# Designing a minibinder against an HxlR-family regulator

The target is a bacterial transcriptional regulator of the HxlR family. Its site has two parts: a helical face rich in lysine and arginine, and a pair of strands joined by a proline-rich loop.

Target sequence: MLSNGKCPKNILSIKDALEAVEGRWKLLILFSLSTGTKRFKELGREVSWITDKTLSRELKLLESNKLITRKVFDTFPPAVEYTITEHGKSLEKVIEELHYWGLAHRKEVLGK

Starting binder, 73 residues: SHERAVERALRIAESTGTPVSAEVADQLREYLARHGDDDRGRELADAIDRWFEDDDDDDDPEDFIDFLLARLN

Structure prediction before any mutation:
């Protein structure tokens, strides 16, 4: 509760959240995966302007934070699929709040 | 051209020295035998070229090997 003017716990937890989802791409990738399991090329098509090198790096970071899983199928050629986890889905409320805050922010800055 | 891009990828996979890289090298050779002259072979070669033209400083060969594994299908 912020009424006493101190939030040391909130500062540390906010830092952890930013490290997990910060940057231009992580939430966009999670949004793409919220509609179902995808392969690398499908993700590259859905997340506009991301390069393959950036996508590969972002997927590893999302996996290391347990927001997605990567599955390799023993087929020929091998199929690799990416799936959002329940932990990744728990970000839905955070994304929704960012959306509403972004709308209000845009109106404040641009007068629309 | 596309042969040079795929030969570069093969050299990296063969020289990386992990079990995953050896498997990727085998898969890459077989992919080329199946698709070397078609649109899928050219698409792979173009993707390899774009990987190395990207100015991002990630040049870890194991990251490239992981990308190849995901991209082959």
């Amino acid at each position: 509760m912020l009424s006493n003017g101190k939030c040391p716990k909130n500062i540390l937890s906010i830092k952890d959240a930013l490290e997990a989802v910060e940057g231009r791409w992580k939430l966009l990738i999670l949004f793409s995966l919220s509609t179902g399991t995808k392969r690398f090329k499908e993700l590259g098509r859905e997340v506009s302007w991301i390069t393959d090198k950036t996508l590969s790096r972002e997927l590893k970071l999302l996996e290391s934070n347990k927001l997605i899983t990567r599955k390799v199928f023993d087929t020929f050629p091998p199929a690799v699929e990416y799936t959002i986890t329940e932990h990744g889905k728990s970000l839905e409320k955070v994304i929704e709040e960012l959306h509403y805050w972004g709308l209000a922010h845009r109106k404040e800055v641009l007068g629309k | 051209s596309h042969e040079r891009a795929v030969e570069r990828a093969l050299r990296i996979a063969e020289s990386t020295g992990t079990p995953v890289s050896a498997e990727v090298a085998d898969q890459l050779r077989e992919y080329l035998a199946r698709h070397g002259d078609d649109d899928r072979g050219r698409e792979l070669a173009d993707a390899i070229d774009r990987w190395f033209e990207d100015d991002d400083d990630d040049d870890d060969p194991e990251d490239f090997i992981d990308f190849l594994l995901a991209r082959l299908n």

All structures and binding outcomes here come from computation, and none has been measured. Each variant is compared with the parent, the best design so far. Changes always refer to the binder.

## The target's strands and loop

The first variant is Q27H+N73S. Gln27, in binder helix 2, lies against target Phe76 and Pro78, while the terminal Asn73 rests on target Pro77. The variant comes out ahead in the prediction and becomes the parent. His27 keeps the Pro78 contact, and Ser73 meets target Ala79 and hydrogen-bonds to the backbone of Val80. Anchoring the binder's end to a strand may help, though either change could be responsible.

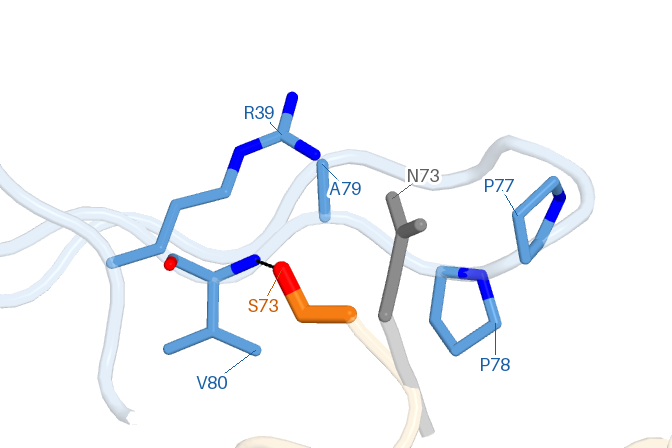
N73S beside target Pro77, Ala79 and Val80, with the old side chain gray, the new one orange and target residues blue. Dashes in these pictures mark polar contacts in a single prediction; the text follows the consensus of the predictions, so the two can differ.

In E23L+L69V+L72K, Glu23 starts near the like-charged target Asp74. Leu69, in helix 4, contacts target Val72, Pro78 and Val80, and Leu72 also touches Pro78. This is a far poorer predicted binder, with no reliable placement on the target. Shortening one leucine and charging the other may disrupt their nonpolar packing.

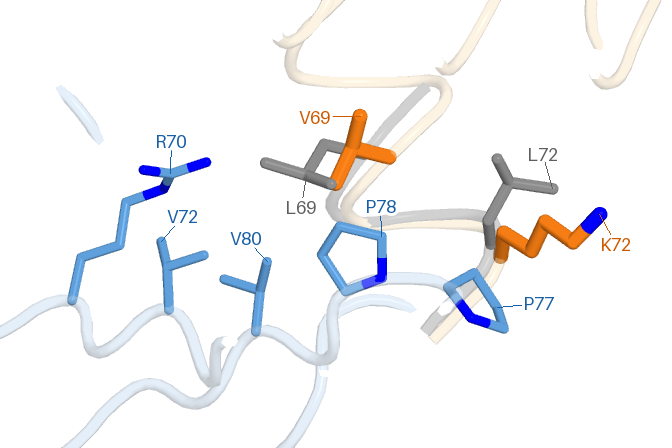
L69V+L72K with target Val72, Pro78 and Val80.

A47S+S73A alters Ala47, which grazes target Asp52, and Ser73, which bonds to the target strand. It is inferior by the score. Ser47 gains a hydrogen bond to Asp52, while Ala73 touches target Ala79 and Val80 but has no hydroxyl to bond with. The new bond may not repay the lost one.

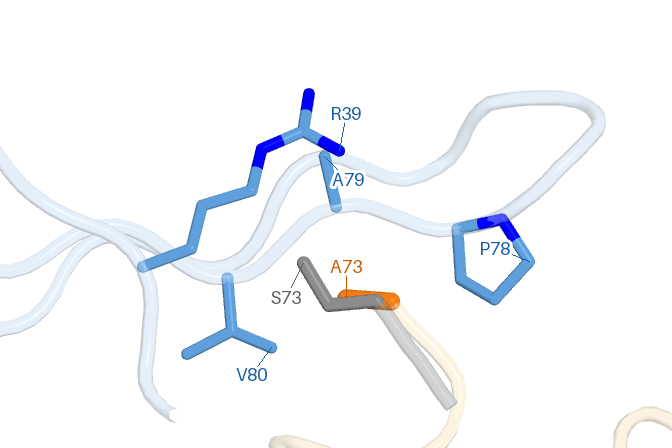
S73A near target Ala79 and Val80.

H27M+R50Y replaces His27, on target Pro78, and Arg50, which brushes target Asp52. A weaker binder is expected. Met27 still meets Pro78 and Tyr50 finds no lasting partner, so the contacts offer little explanation.

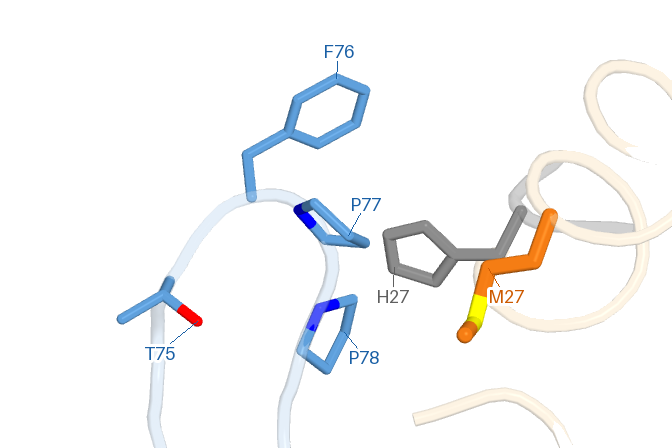
H27M beside target Phe76 and Pro78.

## Helix 4 and its neighbors

D66L+F67A changes adjacent residues. Asp66 forms a salt bridge with target Lys60, and Phe67 sits against target Phe40 and Asp52. The variant comes out far behind in the prediction, and its position is uncertain. Losing a charge pair and an aromatic contact together is a plausible cause.

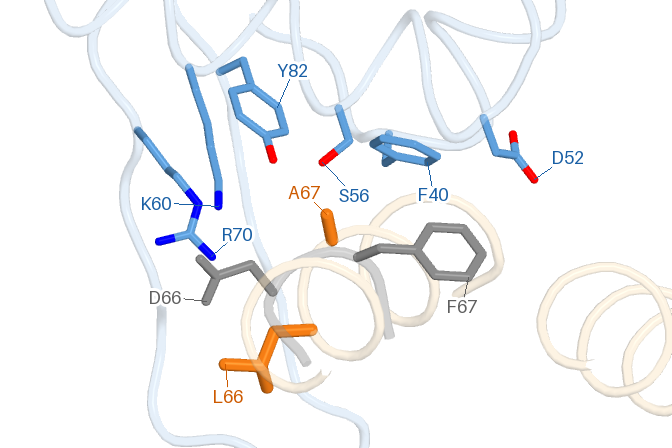
D66L+F67A laid onto the parent's pose, with target Phe40, Asp52 and Lys60.

E30R+S73A reverses the charge of Glu30, which lies on target Phe76, and removes the Ser73 hydroxyl that bonds to target Val80. The result is a poorer predicted binder. Arg30 keeps the Phe76 contact, while Ala73 touches only target Ala79. The missing backbone bond is again a suspect.

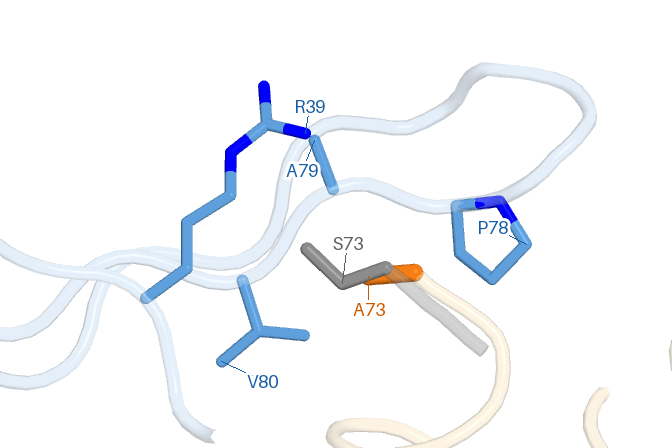
S73A with target Pro78, Ala79 and Val80.

E30S+L69A+R71L affects Glu30 on target Phe76, Leu69 on the target's valines and Pro78, and Arg71, which lies against target Phe40 and the like-charged Lys41. By the score it is greatly inferior. Ser30 loses Phe76, Ala69 only skims Pro78 and Val80, and Leu71 retains just Lys41. New contacts appear elsewhere, including a salt bridge from Asp66 to target Arg70, but they seem not to offset the thinner packing.

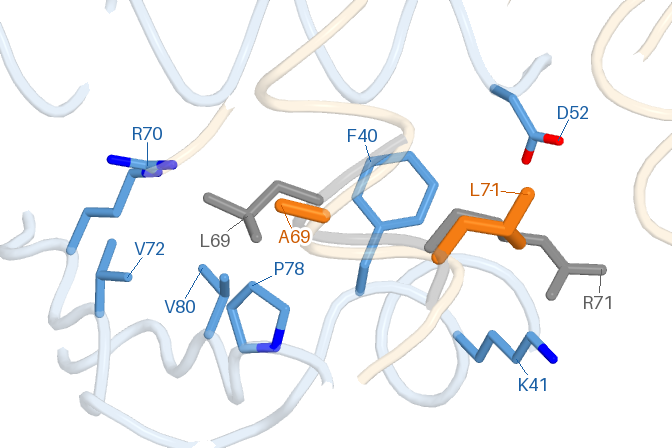
L69A+R71L among target Phe40, Lys41, Pro78 and Val80.

D54E+R71Y+S73A changes Asp54, a loop residue against target Lys53, along with Arg71 on target Phe40 and Lys41 and Ser73 on the strand. It comes out about level in the prediction, and the parent stays. Glu54 hydrogen-bonds to target Thr51, and Tyr71 covers Phe40 and Lys41 without charge repulsion. These gains may cancel the loss of the serine's bond.

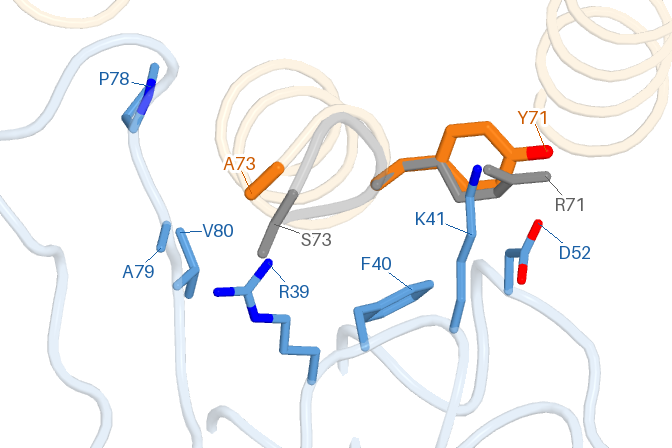
R71Y+S73A with target Phe40, Lys41, Ala79 and Val80.

In the parent of W51H+A70I, Trp51 of helix 3 spans target Asp52, Lys53 and Ser56, with a backbone hydrogen bond to Lys53. Ala70 nestles against target Phe40 and Val80. The variant is expected to bind much more weakly and has no dependable pose. Histidine may cover too little surface, isoleucine may need too much room, or both.

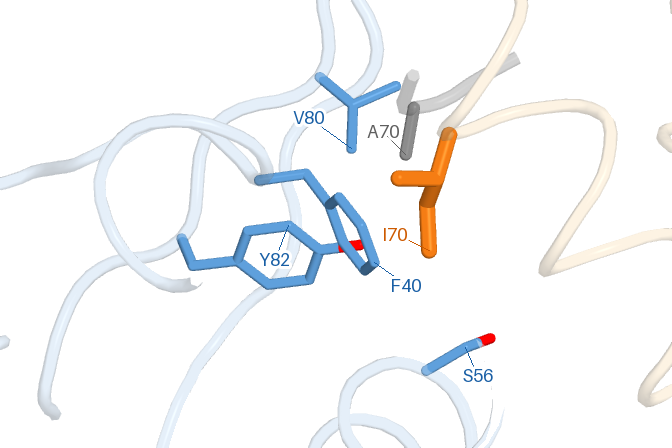
A70I beside target Phe40, Val80 and Tyr82.

E30R+L69E replaces Glu30, on target Phe76, and Leu69, on target Val72, Pro78 and Val80. It is superior by the score and becomes the parent. Arg30 stays on Phe76. Glu69 still touches both valines and adds a salt bridge to target Arg70, while Asp66 gains a backbone hydrogen bond to that arginine. Glutamate probably suits this spot because its carbon stem can pack while its tip pairs with a charge, although its effect is not separated from that of E30R.

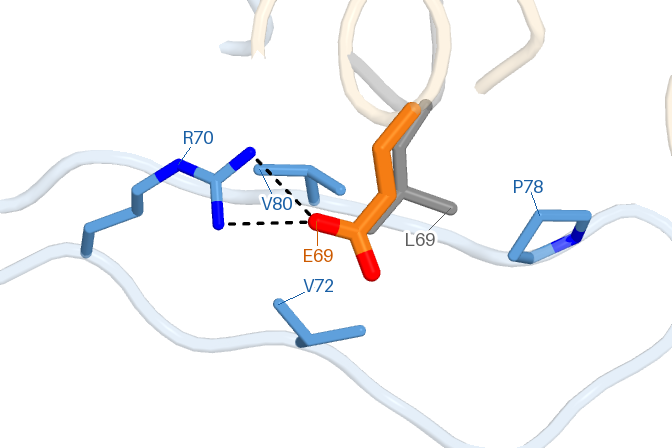
L69E with target Arg70, Val72 and Val80.

E43A+A70V changes Glu43, in faint contact with target Lys41, and Ala70, against target Phe40 and Val80. The prediction puts it far behind, without a convincing bound arrangement. Since Glu43 contributes little contact, crowding by the branched valine is the likelier reason.

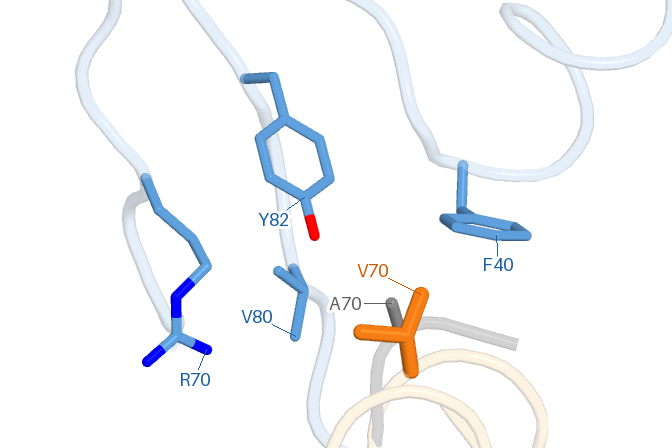
A70V near target Phe40, Val80 and Tyr82.

## Helices 2 and 3

R30V+R34I+A47N alters Arg30 on target Phe76, Arg34 with no stable partner, and Ala47 at the edge of target Asp52. It is a much poorer predicted binder. Neither Val30 nor Ile34 holds the target, Asn47 only grazes Asp52, and Asp54 loses its hydrogen bond to target Thr51. Valine may be too short to reach Phe76, and both branched residues suit a helix less well than arginine.

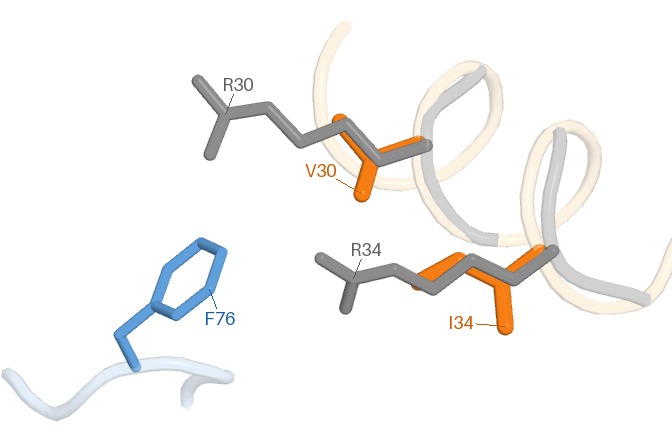
R30V+R34I beside target Phe76.

E43W+W51Q replaces Glu43, which brushes target Lys41, and Trp51, which covers target Asp52, Lys53 and Ser56. Much weaker binding is expected, and no trustworthy pose emerges. Glutamine, like histidine, probably cannot replace the broad indole ring, though the added bulk at position 43 may also interfere.

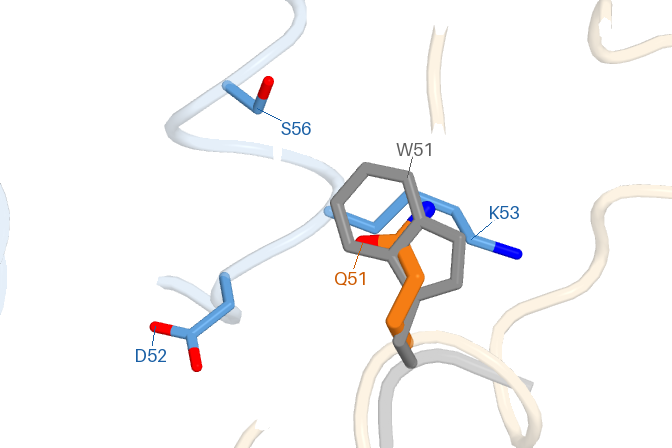
W51Q laid onto the parent's pose, with target Asp52, Lys53 and Ser56.

H27Y+W51H+D54W changes His27 on target Pro78, Trp51 on the target's helical face, and Asp54, which hydrogen-bonds to target Thr51 and Lys53. The variant is far inferior by the score and cannot be placed reliably. Every variant lacking Trp51 shares this outcome, which suggests that the ring matters, although it is never changed alone.

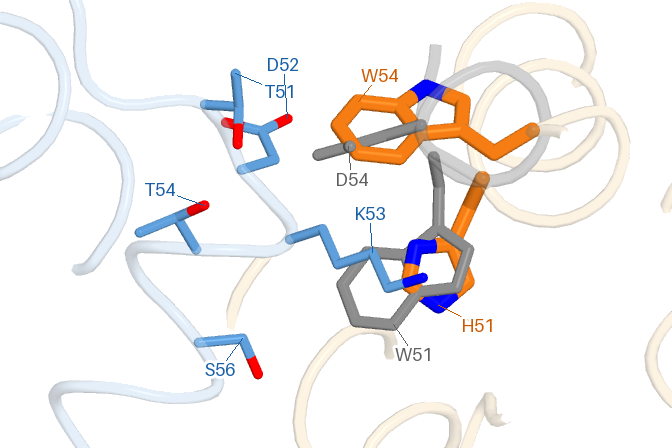
W51H+D54W with target Thr51, Asp52, Lys53 and Ser56.

## The acidic loop and helix 4

D54E+D57Y+R71Y involves Asp54 on target Thr51 and Lys53, Asp57 with no regular contact, and Arg71 against the like-charged target Lys41. This is a better predicted binder, and it becomes the parent. The longer Glu54 hydrogen-bonds to target Thr51 and Thr54, Tyr71 lies on target Phe40 and Lys41, and Tyr57 remains unengaged. Extra reach and relief of repulsion are likely contributors. D54E+R71Y gave no net gain alongside S73A, which fits a role for the serine, but the two variants also differ at positions 30, 57 and 69.

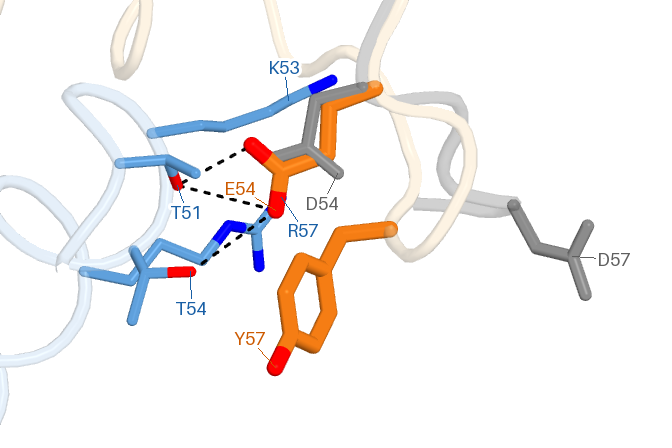
D54E+D57Y near target Thr51, Lys53 and Thr54.

Y57R+D66E changes the unengaged Tyr57 and Asp66, which contacts target Lys60 and Arg70. Predicted binding is about the same, so the parent is retained. Binder Arg57 finds no partner, and Glu66 preserves the Lys60 salt bridge and the backbone bond to Arg70. Either acid appears to serve.

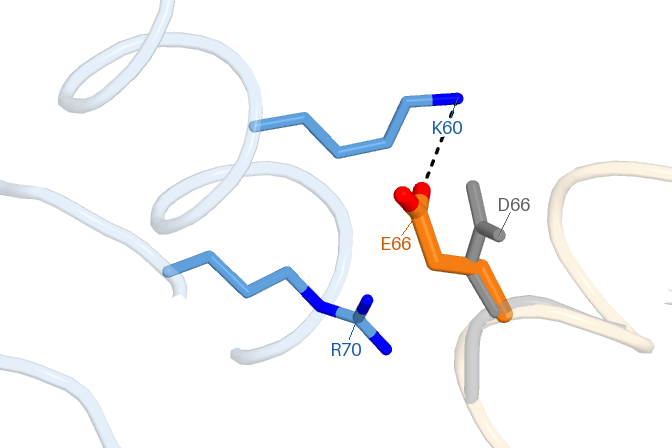
D66E with target Lys60 and Arg70.

R50Y+D63L+A70P replaces Arg50, which skims target Asp52, and Asp63, which forms salt bridges with target Arg57 and Lys60. It also replaces Ala70, set among target Phe40, Val80 and Tyr82. The variant comes out far behind in the prediction, with its placement unresolved. Leucine cannot pair with those charges, and proline may distort helix 4.

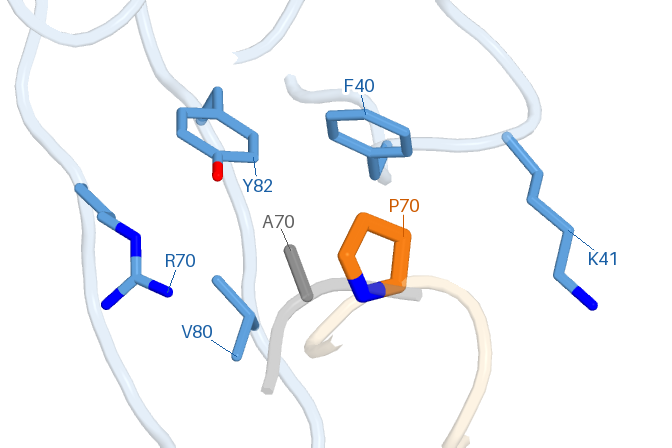
A70P laid onto the parent's pose, with target Phe40, Val80 and Tyr82.

## What the target wants from a binder

The best design carries Q27H+E30R+D54E+D57Y+L69E+R71Y+N73S. It has a confidently modelled interface and is a far better predicted binder than the start.

Final binder: SHERAVERALRIAESTGTPVSAEVADHLRRYLARHGDDDRGRELADAIDRWFEEDDYDDDPEDFIDFLEAYLS

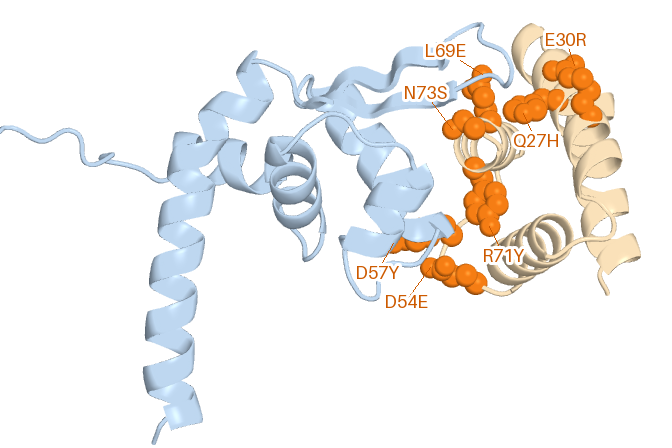
The final complex, with the target pale blue, the binder pale orange and side chains that differ from the start as orange spheres.

Because every variant combines changes, the preferences of single positions are inferences. The predictions favor aromatic binder residues around a small one: Trp51 across target Asp52, Lys53 and Ser56, Phe67 and Tyr71 on target Phe40, and Ala70 fitted among target Phe40, Val80 and Tyr82.

They also favor acids facing the target's positive charges. Binder Asp59 pairs with Lys53, Asp63 with Arg57 and Lys60, either acid at 66 with Lys60, and Glu69 with Arg70. At the edges, binder Glu54 bonds to target Thr51 and Thr54, Ser73 bonds to the target Val80 backbone, and His27 rests on target Pro78.

The predictions argue against replacing binder Trp51 or Phe67 with smaller residues, putting branched residues or proline at 70, shortening the side chains at 30 and 69, removing the Ser73 hydroxyl, or exchanging the acids at 63 and 66 for leucine.